A minibinder for a tyrosine recombinase/integrase from an Atribacteria bacterium

One arginine stands out on this target: it sits in a loop, its positive charge exposed beside a groove lined with greasy side chains and histidines. The target is a tyrosine-type recombinase/integrase, a family of enzymes that cut and rejoin DNA using a catalytic tyrosine. The binder is a 68-residue minibinder built from three helices. Structures and outcomes here are all computed: mutants were ranked by predicted interface scores, and no affinity was measured.

Target sequence: MHDLLKACDKTTWEGFRNYLILLVFLDTGIRLSELLSLTMREVNINKRSLLIHGKGGKDREVYMGKTVAKELNRWVKKRGVFPYEDKLFITNQGLGLKKRGLCQIIERLAKKAKIQGVRCSAHTLRHTFATNFIRNGGDVFSLQKLLGHSDIQTCMIYVHMGGKQLQEAQLQFSPVDRMYRW

Starting design: MERRGALVLAAHIAIVLVEQNGGSEPARRVGRRILRLARREFREIADPDDEDDREDARLFARARRLLQ

Predicted structure:
């Protein structure tokens, strides 16, 4: 995942958009279709939340970490205002980004990062993140948060854990915040 | 992180854990346990009519075969 993020040229409008797409996707865990459906009205920077419209009219609120929310606020300003397009993520022509367009972006980024065998999918993005997580000594605390009701015994085979950080469970797990803080 | 996404990410972590430890049986044992826990909950919350959830179900099936 770091290699894909590094492939985004954050000094350009398009590169910063692509960077934000990856950050939001990874930090929130929402579906790619839901990410592409987000509008400007569904972003609440102050709450660090997104309103996600599910199938059958089931809406839900999903939270972001501090890093992603800060960068998303910067994107909202850089995106600009387009009276006829309310999608959060747009092309350089001001139209809502479609799945095919996102797939082309991901494939280009993977080529730039020299990642082989890239398919356009959420799987590729998550696999790349998992690779970095393990290489950086992914800890049992983070894994336990991912699994929720996990069998802690399984996790302890590979990692010693400090139990006290679980008592701060009111804090949401943010893989992006962890990645940037070490 | 939303729960469905976290469970799918955990499946990828299980696969990568085994790959980066040379497919060793200790790593496979841990990976299979992670996968079992994540898959069990994923099946309870997944929408079988959702294309993305069907793709993720196929990931879990592939992961089970890989970690055998």
């Amino acid at each position: 995942m770091h290699d894909l993020l590094k492939a985004c040229d954050k000094t350009t409008w398009e590169g910063f958009r692509n960077y934000l797409i990856l950050l939001v996707f990874l930090d929130t865990g929402i579906r790619l279709s839901e990410l592409l459906s987000l509008t400007m009205r569904e972003v609440n920077i102050n709450k660090r939340s997104l309103l996600i419209h599910g199938k059958g009219g089931k809406d839900r609120e999903v939270y972001m970490g501090k890093t992603v929310a800060k960068e998303l606020n910067r994107w909202v300003k850089k995106r600009g205002v387009f009276p006829y397009e309310d999608k959060l993520f747009i092309t350089n022509q001001g139209l809502g980004l479609k799945k095919r367009g996102l797939c082309q972006i991901i494939e280009r980024l993977a080529k730039k990062a020299k990642i082989q065998g890239v398919r356009c999918s959420a799987h590729t993005l998550r696999h790349t993140f998992a690779t970095n997580f393990i290489r950086n000594g992914g800890d049992v605390f983070s894994l336990q948060k991912l699994l929720g009701h996990s069998d802690i015994q399984t996790c302890m085979i590979y990692v010693h854990m400090g139990g006290k950080q679980l008592q701060e469970a009111q804090l949401q797990f943010s893989p992006v915040d962890r990645m940037y803080r070490w | 992180m939303e729960r469905r996404g976290a469970l799918v990410l955990a499946a990828h972590i299980a696969i990568v854990l085994v790959e980066q430890n040379g497919g060793s049986e200790p790593a496979r044992r841990v990976g299979r346990r992670i996968l079992r826990l994540a898959r069990r909950e994923f099946r309870e919350i997944a929408d079988p009519d959702d294309e993305d959830d069907r793709e993720d179900a196929r990931l879990f099936a592939r992961a089970r075969r890989l970690l055998q």

The arginine is the target's R31. In the starting model, the binder's D50 and D53 formed salt bridges with it, while the binder's R4 brought a like charge close. The binder's helix 1 ran along the target's H123, R126, H127, A130 and I134, and its helix 2 lay near the target's L147, T154, I157 and Y158.

The first mutant combined E2→D + E51→D, and it was a better predicted binder. Binder residue 2 lies in the loop before helix 1. As glutamate, it paired with the target's R60 but sat near the like-charged E34 of the target. As aspartate, it kept the salt bridge and the backbone H-bond to the target's T28, and it reached I30 and V62. The shorter acid may keep the useful charge with less repulsion from E34. Residue 51 had no steady contact in either form, but the two substitutions were not tested apart. Both were carried forward.

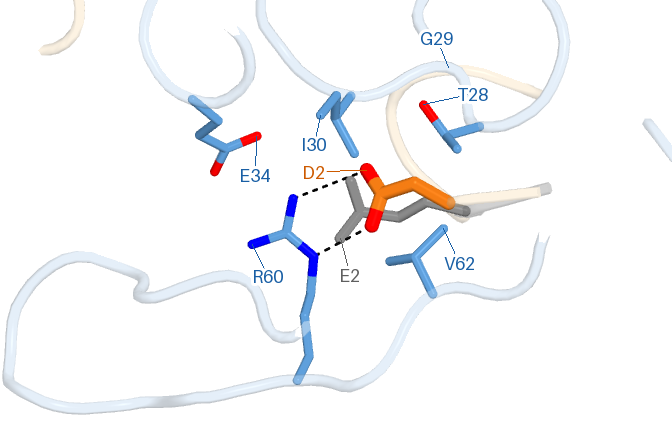
The E2→D substitution (old side chain gray, new one orange) beside the target's T28, I30, E34, R60 and V62 (blue). In every panel, a dashed line is a polar contact in that particular model; the discussion ignores those that don't recur across predictions.

Next came D53→Q, in helix 3, and predicted binding was far weaker. The binder's D53 had formed a salt bridge with the target's R31. Glutamine is neutral and cannot make one, which may be part of the reason. The mutant's predicted pose was too uncertain to show what replaced it. The best design so far kept D53.

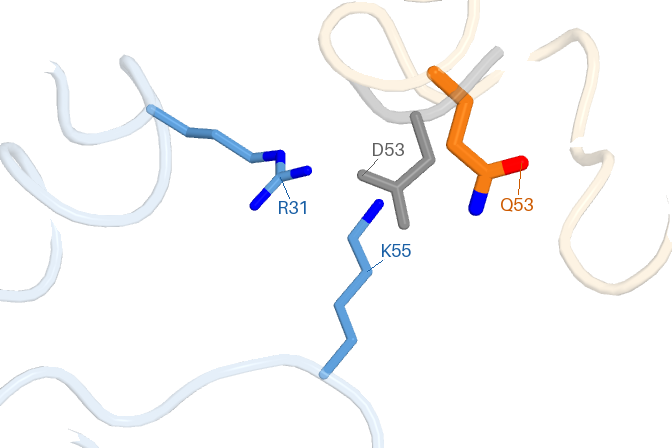
The D53→Q substitution near the target's R31 and K55.

The mutant R3→F + H12→A, with both changes in helix 1, was a far poorer predicted binder. The side chain of the binder's R3 had H-bonded to the backbone of the target's K145, L146 and L147, and the binder's H12 had rested against H123, R126 and H127. Phenylalanine cannot form those side-chain H-bonds, and alanine is much smaller than histidine. Either loss could matter, and this mutant cannot separate them. Neither substitution was kept.

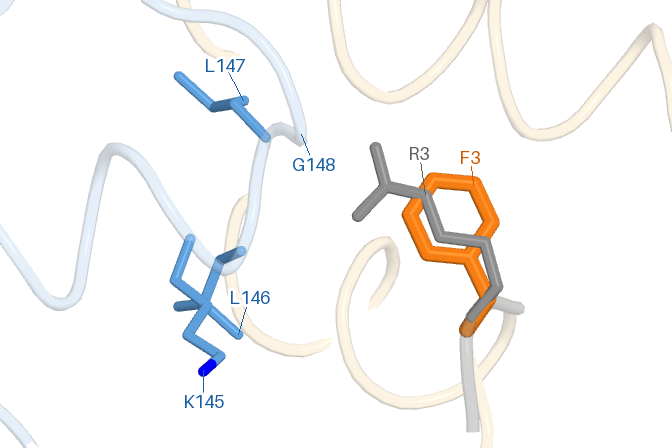
The R3→F substitution, laid onto the earlier design's pose, near the target's K145, L146, L147 and G148.

L37→R, in helix 2, was predicted to impair binding. The binder's L37 had nestled against the target's L147, and arginine kept only a slight touch there. A nearby salt bridge between the binder's R33 and the target's D151 also disappeared. A charged side chain is probably a poor partner for a leucine. L37 stayed in the best design so far.

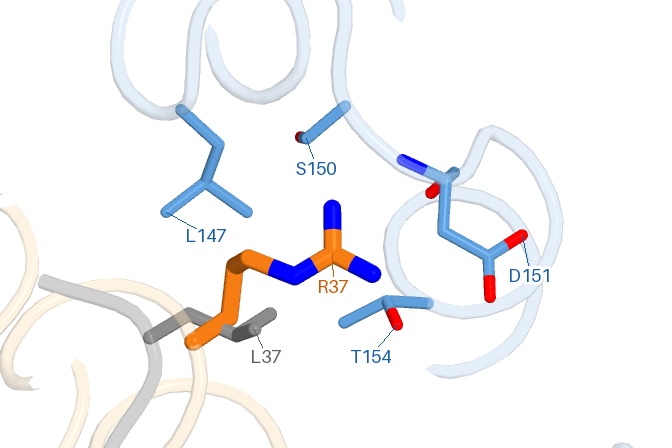
The L37→R substitution near the target's L147, S150, D151 and T154.

I13→L, in helix 1, made a poorer predicted binder. Leucine still met the target's A130, F133 and I134, just as isoleucine had, so the contacts at this position do not explain the result. Elsewhere, the binder's M1 lost F173 and P175 and its L17 lost I134, while its L59 gained H123. The two side chains have the same atoms but branch differently, so shape may matter here. I13 was retained.

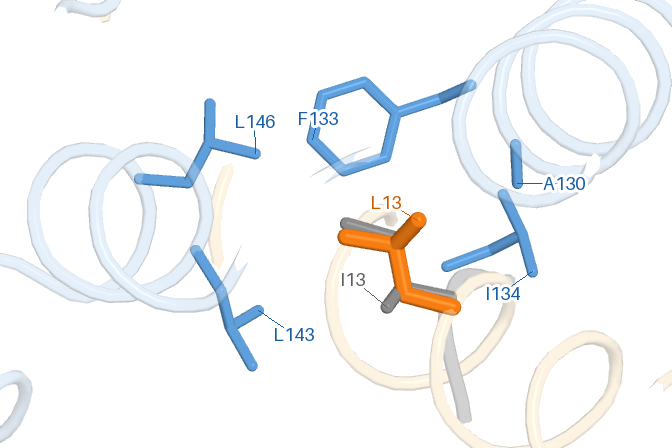
The I13→L substitution near the target's A130, F133, I134, L143 and L146.

With R4→K, also in helix 1, predicted binding was stronger. The binder's R4 had pressed against the target's R31, with R126 close by, placing positive charges together. Lysine is positive too, but it only grazed R31, so repulsion may have eased without vanishing. Salt bridges shifted around it: the binder's D56 gained one with R31, while its D50 lost R31 and its D47 lost K55. The binder's H12 gained an H-bond to H123, and its L59 again met H123. K4 joined the best design so far.

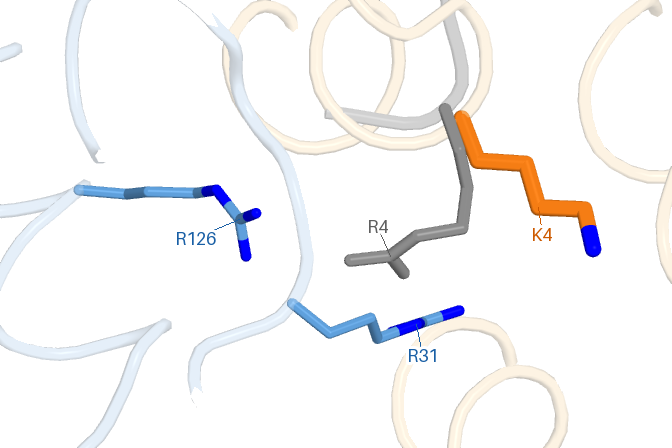
The R4→K substitution near the target's R31 and R126.

H12→L was predicted to be very harmful. The binder's H12 had H-bonded to the target's H123 and lain against R126 and H127. Leucine is of fair size but cannot H-bond through its side chain, a likely handicap beside three polar residues. No reliable pose was predicted, so its new contacts are unknown. H12 stayed.

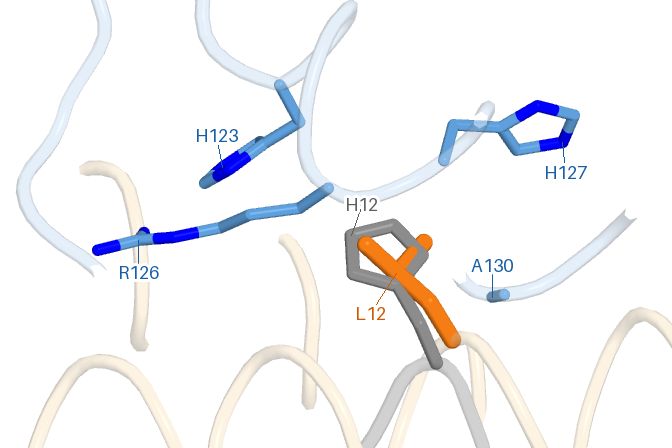
The H12→L substitution near the target's H123, R126, H127 and A130.

The mutant V8→K + V30→I + L59→Y changed all three helices, and its predicted binding was far weaker. In the best design so far, the binder's V8 touched the target's R126, V30 touched I157, and L59 touched H123. Lysine puts a positive charge near R126, which may repel it. The other two changes could also have contributed, and the uncertain model does not divide the blame. All three were dropped.

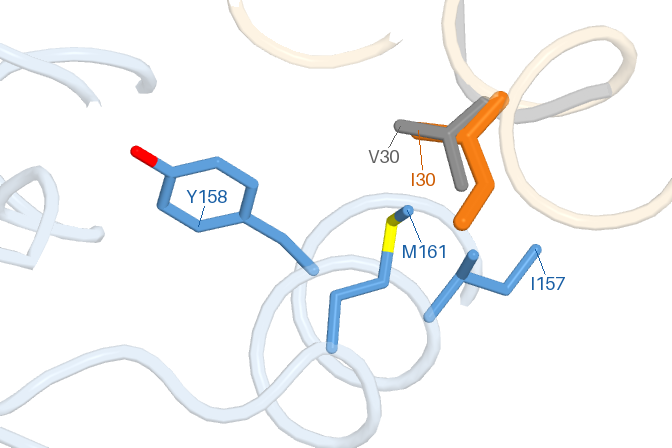
The V30→I substitution, laid onto the earlier design's pose, near the target's I157, Y158 and M161.

L59→A, in helix 3, was a far poorer predicted binder. The binder's L59 had covered the target's H123, and alanine made no steady contact, probably because it is too short. The binder's R33 also lost its salt bridge with D151 and its H-bond to T154. New contacts from the binder's L7 to L147 and I13 to I134 did not make up for this. L59 was kept.

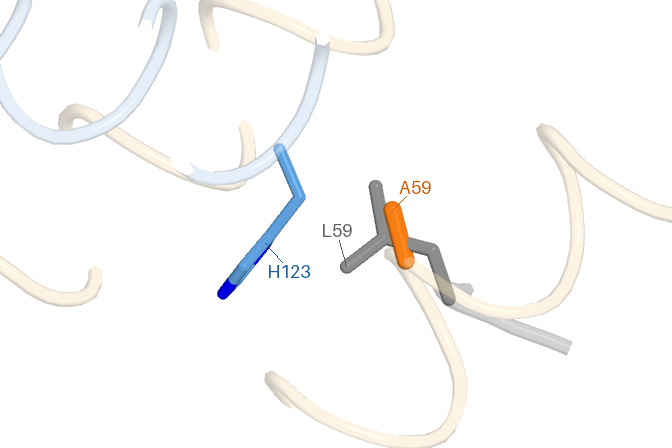
The L59→A substitution near the target's H123.

D53→E was also predicted to be very harmful. Glutamate carries the same charge as the aspartate that paired with the target's R31, yet it is longer. Taken with the glutamine result, this suggests that length matters here as well as charge, though the mutant's pose was not dependable enough to confirm it. D53 remained.

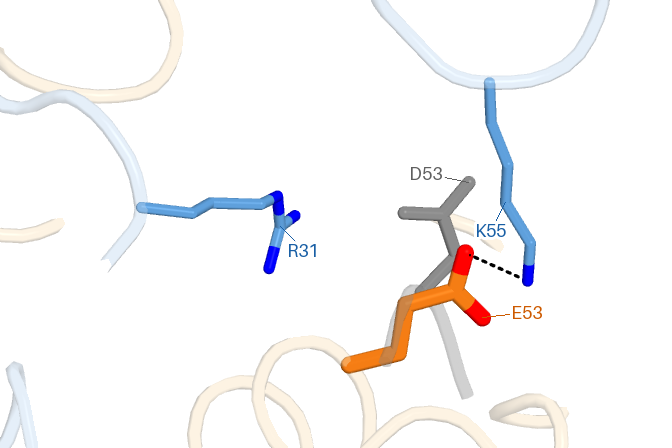
The D53→E substitution near the target's R31 and K55.

V8→Y, in helix 1, greatly impaired predicted binding. The binder's V8 had sat against the target's R126. Tyrosine is much larger and aromatic, and may simply be too bulky for the space, but the model was too unsure to show where it went. The best design so far still carried V8.

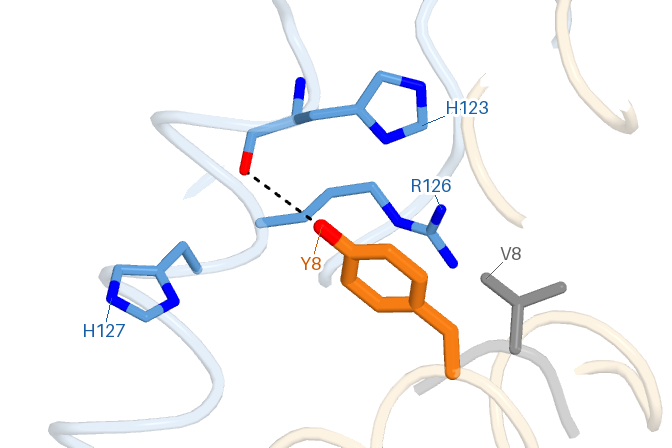
The V8→Y substitution near the target's H123, R126 and H127.

V16→A, further along helix 1, was predicted to improve binding. The binder's V16 had touched the target's H127, A130, T131 and I134, and alanine kept only A130. In exchange, the binder's A10 reached L146, its H12 formed an H-bond to H127, and its I15 met H127. The smaller side chain may have let its neighbors settle closer. A16 was carried forward.

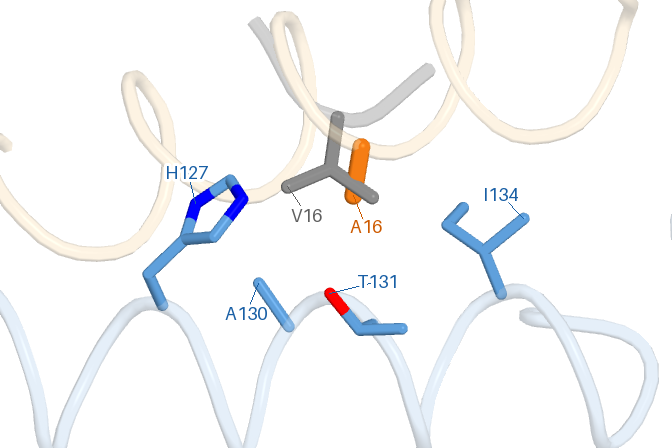
The V16→A substitution near the target's H127, A130, T131 and I134.

The mutant R3→E + I13→G + V30→L was a far poorer predicted binder. The binder's R3 had H-bonded to the backbone of the target's L146 and L147, I13 had met A130 and F133, and V30 had met I157, Y158 and M161. Glutamate reverses the charge at position 3, and glycine has no side chain to fill the space at 13. Either could be damaging, but the three were not tested apart and the pose was unclear. None was kept.

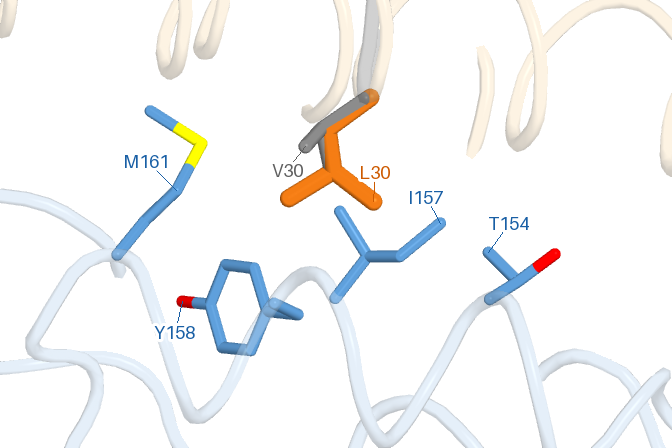
The V30→L substitution, laid onto the earlier design's pose, near the target's T154, I157, Y158 and M161.

With P26→S + L37→A + E55→Q, predicted binding was stronger. In helix 2, residue 26 brushed the target's M161 before and after, and in helix 3, residue 55 did the same with H123. At position 37, alanine gave up L147 but kept D151. The binder's I34 gained L147 and its R33 gained I157, while its A6 lost L146. Less bulk at 37 may have made room for these neighbors, but the credit belongs to the trio. All three substitutions were carried forward.

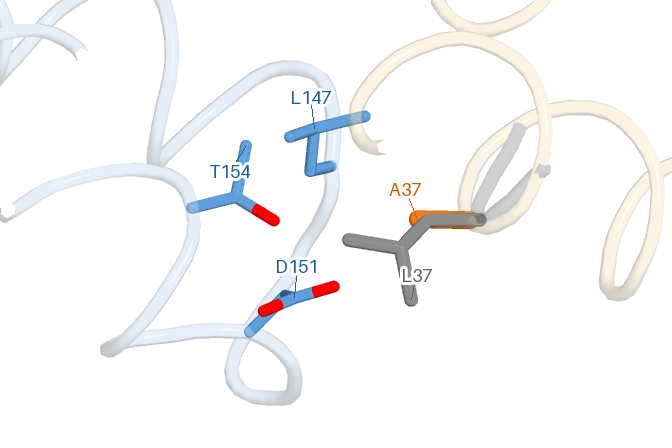
The L37→A substitution near the target's L147, D151 and T154.

The mutant V30→I + A37→L + D51→E was predicted to be harmless, with binding about the same. The binder's I30 kept I157 and M161 but lost Y158. L37 regained L147 and lost D151, while E51 gave up a faint contact with K55. The binder's R33 also lost I157. These small trades may roughly cancel, and the best design so far was left unchanged.

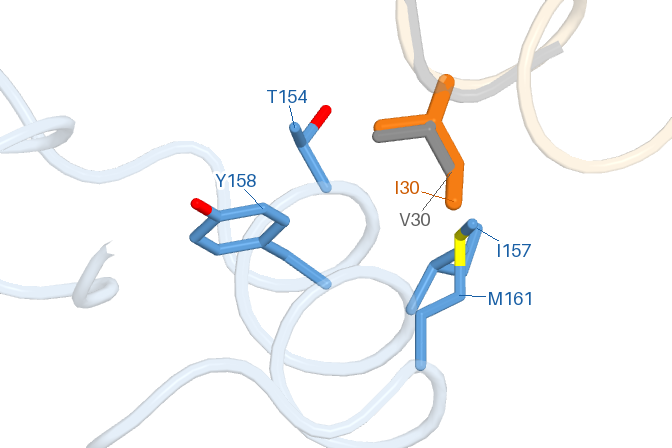
The V30→I substitution near the target's T154, I157, Y158 and M161.

The overall best was therefore the design from the P26→S + L37→A + E55→Q mutant, which also carried E2→D, E51→D, R4→K and V16→A. It was a far better predicted binder than the starting design.

Final design: MDRKGALVLAAHIAIALVEQNGGSESARRVGRRILRAARREFREIADPDDDDDRQDARLFARARRLLQ

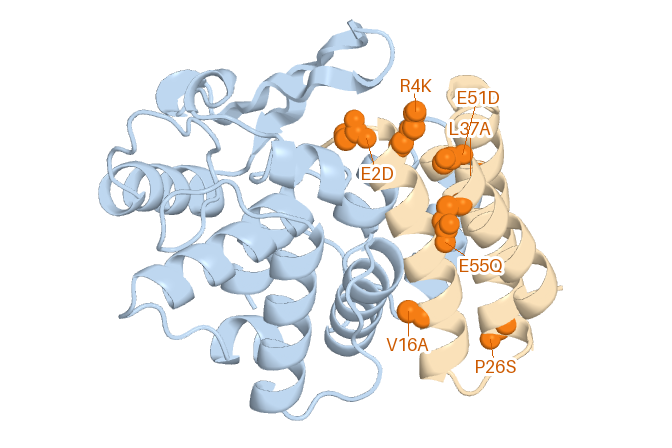
The whole final complex, with the target in pale blue, the binder in pale orange and the side chains that differ from the start as orange spheres.

The predictions favor a binder that meets this target's positive patch with well-placed acids. Aspartate at 53 pairs with R31, and neither glutamine nor glutamate replaced it. In the final model, D56 also pairs with R31, D50 with K55 and D2 with R60; positions 50 and 56 were never varied. Near R31, lysine at 4 was preferred to arginine.

Along helix 1, the predictions favor histidine at 12, facing H123, R126 and H127, with isoleucine at 13 and a small alanine at 16. Valine at 8 is best left alone: tyrosine failed there, and lysine failed in company. Arginine at 3 holds the backbone of L146 and L147, but its replacements were tested only alongside other changes.

Leucine at 59 is favored to cover H123, since alanine was too little. Position 37 appears to accept alanine or leucine, judging from combined mutants, but not arginine. Valine at 30 suits I157, Y158 and M161, and isoleucine may serve as well. The main things to avoid are lost or misplaced charge at R31, bulk beside R126, and a greasy replacement for H12.